Designing a minibinder against anaerobic ribonucleoside-triphosphate reductase activating protein

Our target is anaerobic ribonucleoside-triphosphate reductase activating protein: MFWPPVGGTAFPNPSGGPIGWLGGPRPNKAPKKHRSKEPFGAHKRGRMTFGGIQKLSALDFPDHLAVTVFTVGCDFRCPYCQNPELVRGEYPVRISEDEVLKVLKERKGFVDGLCITGGEPLLHRDLAPFLKKVKDMGIDVKIDTNGHHPGFLRELLGEKLVDYVAVDIKAPPSRYLEMVRAPVDLSKIEETVKLLRETGVPHEFRTTVVPSLLKDGEYEEIARWLKGAPRYALQAFRPVRTLDPDFRKVDPTPPELLGELCARVAGYFGECEVRG

We start from this 94-residue minibinder: NGVLKRKLDKVLNLNKDVLHNLREWRKYAIEDGSPEAMKMAAMYKEFIKQTLIFIARMEDLQAQFANATTARQIFDIRRDLQDVAVESVDYYVQ

Backbone model:
Amino acid sequence: MFWPPVGGTAFPNPSGGPIGWLGGPRPNKAPKKHRSKEPFGAHKRGRMTFGGIQKLSALDFPDHLAVTVFTVGCDFRCPYCQNPELVRGEYPVRISEDEVLKVLKERKGFVDGLCITGGEPLLHRDLAPFLKKVKDMGIDVKIDTNGHHPGFLRELLGEKLVDYVAVDIKAPPSRYLEMVRAPVDLSKIEETVKLLRETGVPHEFRTTVVPSLLKDGEYEEIARWLKGAPRYALQAFRPVRTLDPDFRKVDPTPPELLGELCARVAGYFGECEVRG
Amino acid sequence: NGVLKRKLDKVLNLNKDVLHNLREWRKYAIEDGSPEAMKMAAMYKEFIKQTLIFIARMEDLQAQFANATTARQIFDIRRDLQDVAVESVDYYVQ
Repeated sequence: MFWPPVGGTAFPNPSGGPIGWLGGPRPNKAPKKHRSKEPFGAHKRGRMTFGGIQKLSALDFPDHLAVTVFTVGCDFRCPYCQNPELVRGEYPVRISEDEVLKVLKERKGFVDGLCITGGEPLLHRDLAPFLKKVKDMGIDVKIDTNGHHPGFLRELLGEKLVDYVAVDIKAPPSRYLEMVRAPVDLSKIEETVKLLRETGVPHEFRTTVVPSLLKDGEYEEIARWLKGAPRYALQAFRPVRTLDPDFRKVDPTPPELLGELCARVAGYFGECEVRG
Repeated sequence: NGVLKRKLDKVLNLNKDVLHNLREWRKYAIEDGSPEAMKMAAMYKEFIKQTLIFIARMEDLQAQFANATTARQIFDIRRDLQDVAVESVDYYVQ
């Protein structure tokens, strides 16, 4: 509900004020960046600091309008990664968890979700207490993960802190090391897949389609592996800001290729989606 | 594409809910008739105009989705949906 019930003598002010919460206050402010900052101890050990924020996404969280936040650090080094600074442990901006909560409060009534992505969110144990604060606001939570951290994911699901999980599937199992360019324990990826099936939490698997990187038939191999999942998404690759500079010379994914691949694997999933 | 259809519906309905409330508040302001209320009614009228533009854009996207047969059409619809969602929510919170 965006507005209070009618019946008062004062008229709502859409631009802000005590009764103008339809769109919330009207601060026309730029996001704070790299400020040290916050008054105190709010940024001490045990609290999240994010490397990026999108104050609204209609696309990242199915059935939701979401704020998206980006964590820093990743245990994979995928050459086509679109977040090279985050993978390298760098903060293009510094966004405190208090700033994220403030954005969620300001946009309550319009925003009903928070999407946690970036590098690898499940590297950060401090995510759990932050998510408790988000859930206390009545906001649904989506986690984007590389699937390499099933233990912590199980904890978050057990505490009802996560409402939707997206797992990036980089390759069929036989090619995983090549694609992630980092130590990988495939048994952990398999454990994550099993966990999502067992818990029945809403989830999807998604694969970035870099032209010529996976061979014909390998998308079907992935689909057979993940058969029965509610959603599979094929994401377009854009050759901009990649971790490996050589991938900036690779062609962007033709939209027709995504449509073709999705049609080929759709029968394995409840739904197959193309994403740009 | 069921997800995209539901998302289009969600953003359209958000804007329709805003429109409904603006029209109700403008109606009450006009009924009050005081100079202060009439200033508010004029302000609501301007917000109503912009909200109708957002709604028309969303209805156009729904029509485009209903006729879409290619992945490129879906990409364009997703991009334009994201643009309307951001523009409208920013307009309402600013």

Let's walk across the site. The binder's third helix runs from target Pro255 and Arg275, along the target loop carrying Leu56, Ala58 and Leu59, to target Arg107 and Phe110. Its first helix meets the target's Ala58, Asp63, His64 and Phe110, and reaches Trp3 and Phe11 near the target's N terminus. Every structure and change in binding here is computed, and none is measured in the lab. Each trial makes swaps in the baseline, our best design so far.

1. We begin with Asn1→Gln/Asp17→Arg. Binder Asn1 grazes target Glu271, while Asp17, in the first helix, has no stable partner. Predicted binding is stronger, and both swaps enter the baseline. Gln1 brushes target Glu271, Glu273 and Val274, and Arg17 rests against target Leu22. The longer side chains may simply reach the target better, though we cannot divide the credit.

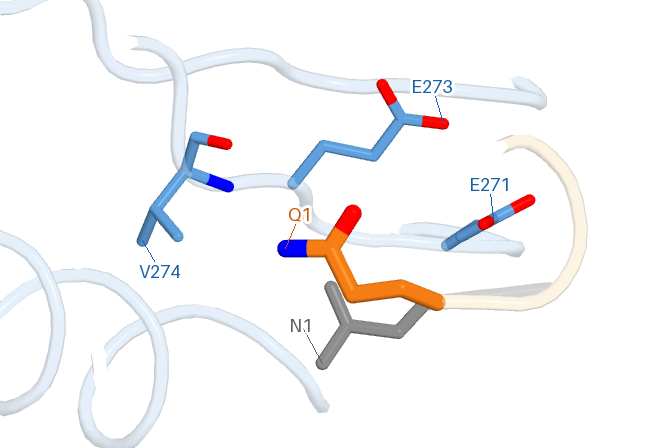
Asn1→Gln near target Glu271, Glu273 and Val274, with the old side chain gray, the new one orange and target residues blue. Dashes in these pictures mark polar contacts in a single prediction; the discussion ignores those that don't recur across predictions.

2. Next is Tyr28→Ile/Val93→Ile. In the binder's first helix, Tyr28 touches target Trp3; at the end of its third, Val93 sits against target Arg107 and Phe110. Predicted binding is essentially unchanged, so the baseline stays. Ile28 meets target Phe11 instead, and Ile93 keeps valine's partners, suggesting room at 93 for a little more hydrocarbon.

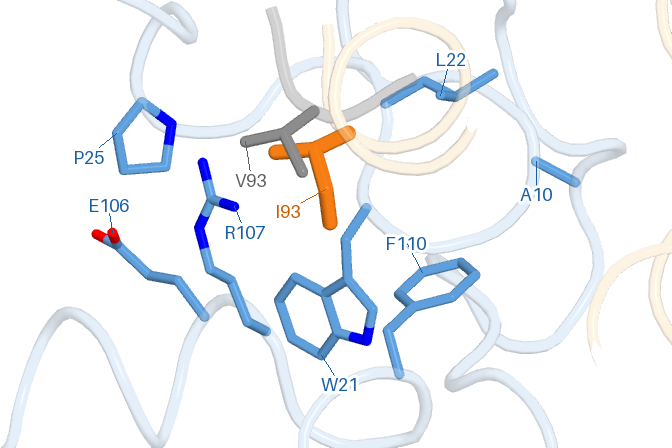
Val93→Ile with target Trp21, Arg107 and Phe110.

3. Now take Val89→Leu. This third-helix valine lies against target Leu56 and Phe110. The swap makes predicted binding much weaker and is dropped. Leu89 keeps both partners and adds target Arg107, but the binder shifts and its Val93 loses target Phe110. Both side chains are hydrophobic, so the likely problem is shape: leucine reaches farther than this spot comfortably allows.

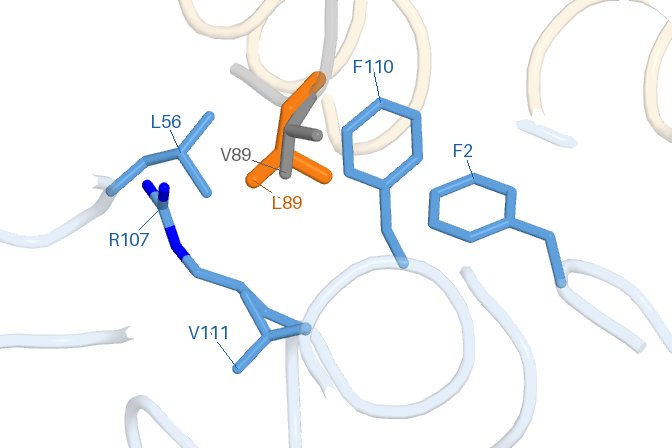
Val89→Leu with target Leu56, Arg107 and Phe110.

4. In Arg17→Tyr/Val89→Tyr, we replace the arginine touching target Leu22 and the valine touching target Leu56 and Phe110. Predicted binding is much weaker, and we keep neither swap. Tyr17 finds no lasting contact. Tyr89 adds target Arg107, but the binder moves: its Asp90 loses a salt bridge to that arginine, and its Tyr92 and Val93 leave target Phe110. Crowding at 89 would fit both leucine and tyrosine, although losing Arg17 may contribute.

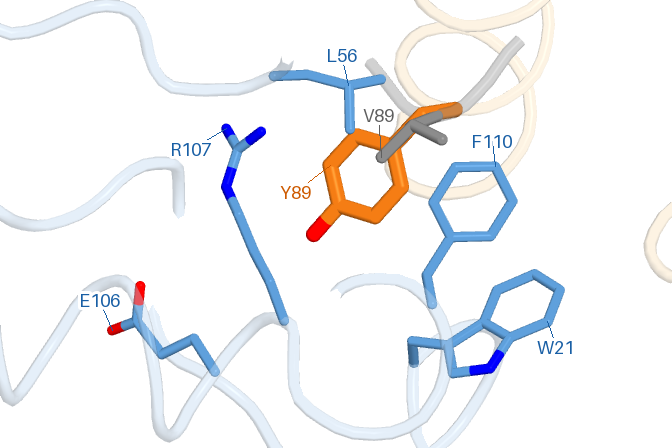
Val89→Tyr with target Trp21, Leu56, Arg107 and Phe110.

5. Consider Ala85→Leu, one turn back along the helix. The alanine only skims target Leu56, Ala58 and Leu65. Here predicted binding is far weaker, so alanine stays. Leucine presses against those same residues, and some first-helix contacts appear. But binder Gly2 loses its backbone hydrogen bond to target Glu271, Lys10 leaves target Asp63, and Val86 leaves target Leu56. Apparently, added bulk here comes at the expense of the fit elsewhere.

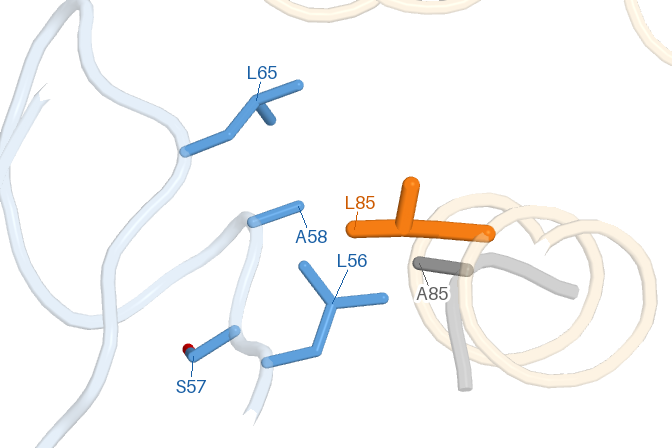
Ala85→Leu with target Leu56, Ser57, Ala58 and Leu65.

6. We turn to Gln1→Arg/Val86→Met. Binder Gln1 lightly touches the target strand around Glu273, and Val86, in the third helix, leans on target Leu56. The pair gives much weaker predicted binding and is set aside. Arg1 has no settled partner. Met86 still meets Leu56, but the binder shifts, losing contacts from Gly2 to target Glu271, Val3 to target Pro62, and Val93 to target Phe110. Methionine may be too long, or arginine may unsettle the binder's N terminus.

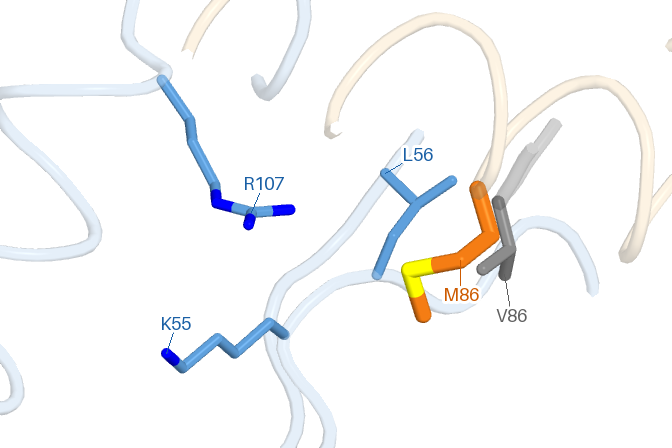
Val86→Met with target Lys55, Leu56 and Arg107.

7. This trial is Ala37→Val/Val93→Ala. In the baseline, second-helix Ala37 makes no consistent contact, while Val93 touches target Arg107 and Phe110. Predicted binding comes out weaker, and the baseline holds. Val37 just reaches target Pro14, and Ala93 gives up valine's partners to graze target Leu22, Gly23 and Gly24. The binder moves, and its Lys7 loses a hydrogen bond to target His64. Alanine is plausibly too small to cover Phe110, though that swap is not tested alone.

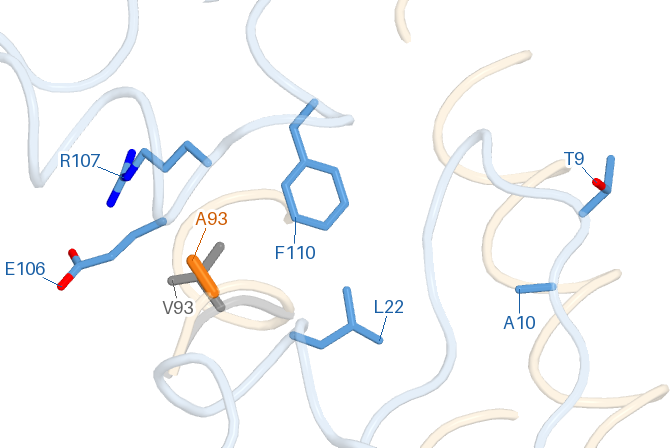
Val93→Ala with target Leu22, Arg107 and Phe110.

8. Now comes Val3→Tyr/Tyr44→Lys. Val3, early in the first helix, touches target Pro62; Tyr44, in the second, has no regular partner. There is little change in predicted binding, and neither swap is kept. Tyr3 adds target Arg231, and Lys44 brushes the target's N terminus. As the binder resettles, its Arg17 hydrogen-bonds to the backbone of target Gly109, and its Arg6 moves away from the like charge of target Arg231. These changes look helpful, so the contacts don't explain the flat result.

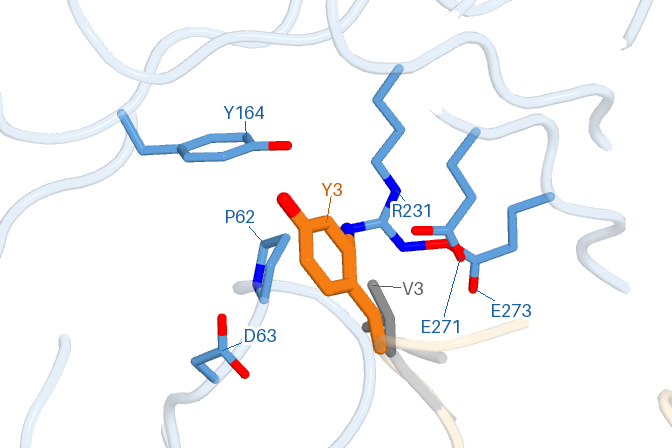
Val3→Tyr with target Pro62, Asp63 and Arg231.

9. Look at two neighbors, Tyr92→Ile/Val93→Trp. Binder Tyr92 lies against target Trp21 and Phe110, and Val93 against target Arg107 and Phe110. Predicted binding is far weaker, and both are discarded. In a shifted complex, Ile92 merely grazes target Trp3, while Trp93 retains only Phe110. Losing the tyrosine ring, accommodating a bulky tryptophan, or both could be responsible.

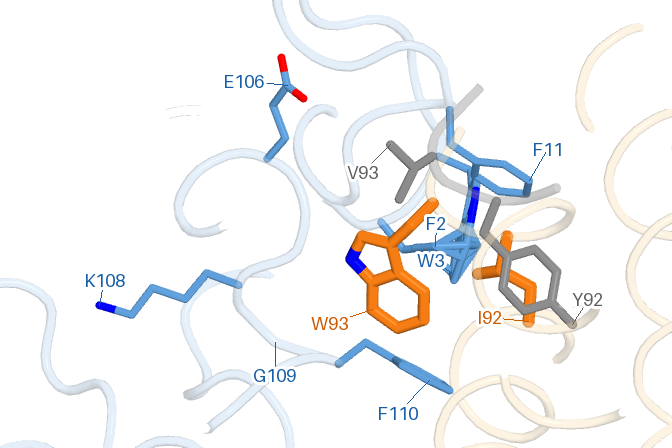
Tyr92→Ile/Val93→Trp with target Trp3, Glu106 and Phe110.

10. With Tyr92→Ile/Gln94→Met, we change the tyrosine on target Trp21 and Phe110 and the binder's terminal glutamine, which has no stable contact. Much weaker predicted binding leaves the baseline in place. Ile92 touches Phe110 but not Trp21, Met94 skims target Asn13 and Ser15, and binder Val93 loses Phe110. Since both trials containing Ile92 fare badly, the aromatic ring probably matters, though neither isolates it.

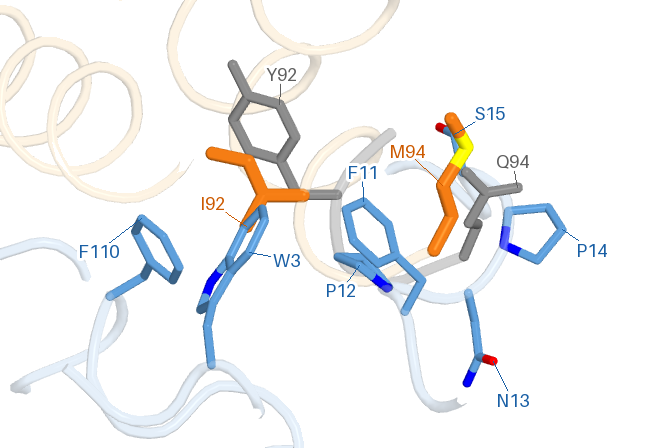
Tyr92→Ile/Gln94→Met with target Trp3, Asn13, Ser15 and Phe110.

11. Back in the first helix, we have Lys7→Met. The lysine rests on target Ala58 and hydrogen-bonds to the backbone of target Ala58, Phe61 and His64. Predicted binding is much stronger, and Met7 joins the baseline. It nestles among target Ala58, Asp63, His64 and Leu65, while binder Asp32 picks up target Phe11. Taking a charged group out of water is costly, and lysine's hydrogen bonds may not repay that cost. A nonpolar side chain would avoid it.

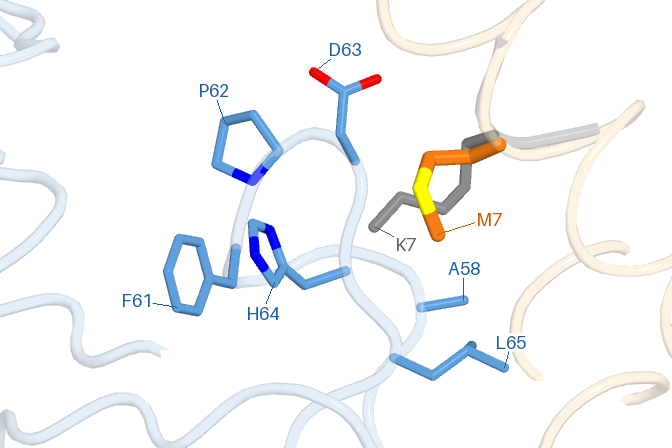
Lys7→Met with target Ala58, Asp63, His64 and Leu65.

12. Our next pair is Leu14→Val/Arg78→Tyr. First-helix Leu14 touches target Phe110. Third-helix Arg78 lies along target Leu59 and Arg275, close to the latter's positive charge. This time predicted binding is weaker, so neither carries forward. Val14 still reaches Phe110, Tyr78 keeps only Leu59, and binder Gln82 loses target Ser57. Lost packing may outweigh any relief from charge repulsion, and the shorter valine may also cost something.

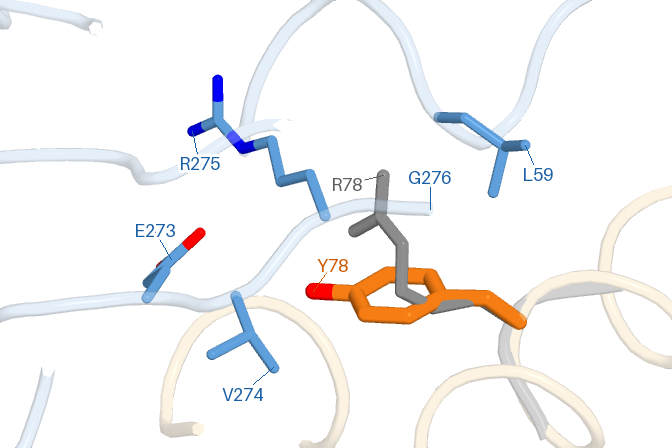
Arg78→Tyr with target Leu59, Glu273 and Arg275.

13. Here is Val93→Leu, replacing the valine against target Arg107 and Phe110. Predicted binding stays about level, and we retain valine. Leucine keeps the same partners, as isoleucine does, so this position seems to accept several medium-sized aliphatic side chains.

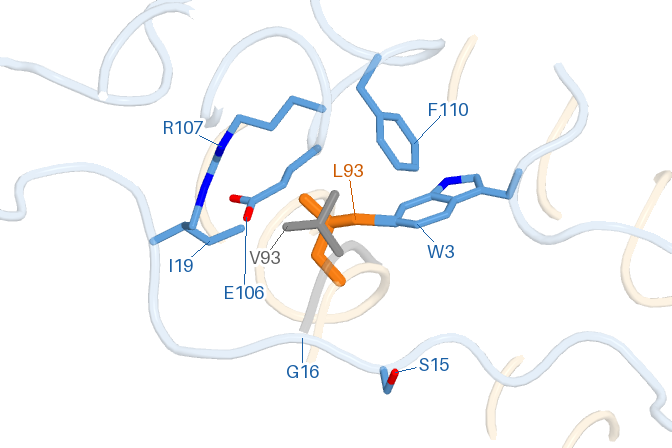
Val93→Leu with target Glu106, Arg107 and Phe110.

14. Take Met7→Ile/Gln82→Asn. Binder Met7 contacts target Ala58, Asp63, His64 and Leu65. Third-helix Gln82 hydrogen-bonds to the backbone of target Leu56 and Ala58 and touches target Ser57 and Leu59. Predicted binding is about the same, and the baseline stands. Ile7 touches only Ala58, while Asn82 keeps the Ala58 hydrogen bond and the Leu59 contact. The binder shifts, its first helix gaining target Trp21 and losing target Phe11 and Pro12. The contacts don't explain why this costs so little, but perhaps being nonpolar matters more at 7 than exact shape.

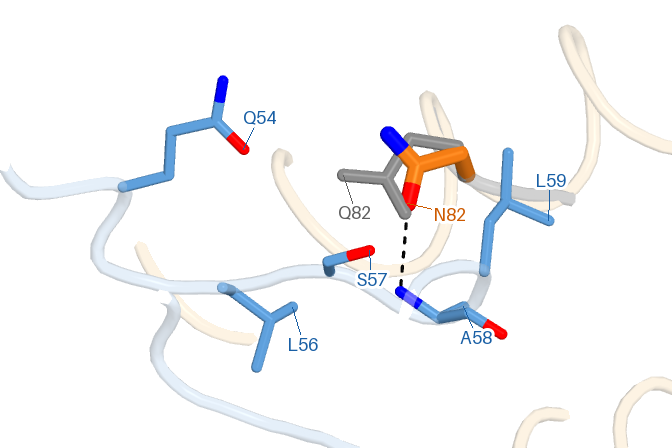
Gln82→Asn with target Leu56, Ser57, Ala58 and Leu59.

Our best design therefore carries Asn1→Gln/Lys7→Met/Asp17→Arg, and its predicted binding is much stronger than the starting design's: QGVLKRMLDKVLNLNKRVLHNLREWRKYAIEDGSPEAMKMAAMYKEFIKQTLIFIARMEDLQAQFANATTARQIFDIRRDLQDVAVESVDYYVQ

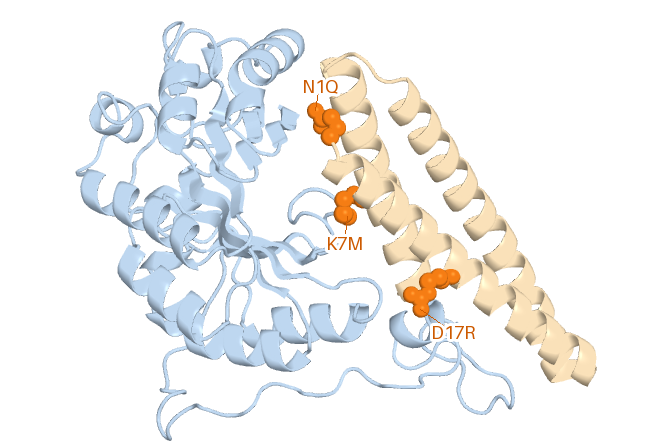
The final complex, with the target pale blue, the binder pale orange, and the side chains of Gln1, Met7 and Arg17 as orange spheres.

So what does this target want? Most clearly, the predictions favor a nonpolar side chain such as methionine at binder position 7, facing the target loop from Ala58 to Leu65. They also favor Gln1 and Arg17 as a pair. Against target Leu56, they prefer compact residues: alanine at 85, valine at 89 and, less certainly, valine at 86. Around target Phe110, they point to an aromatic ring at 92 and a medium aliphatic side chain at 93, and support keeping Leu14 along with Arg78 farther up the interface.

In the model, binder position 82 offers an amide to the target backbone, Phe75 covers target Pro255 and Leu258, and Arg6, Lys10 and Asp90 form salt bridges to target Asp63, Asp112 and Arg107, though Phe75 and these charged residues are never swapped. The things to avoid are lysine at 7, extra bulk at 85 or 89 and, probably, trimming the side chains that cover target Phe110.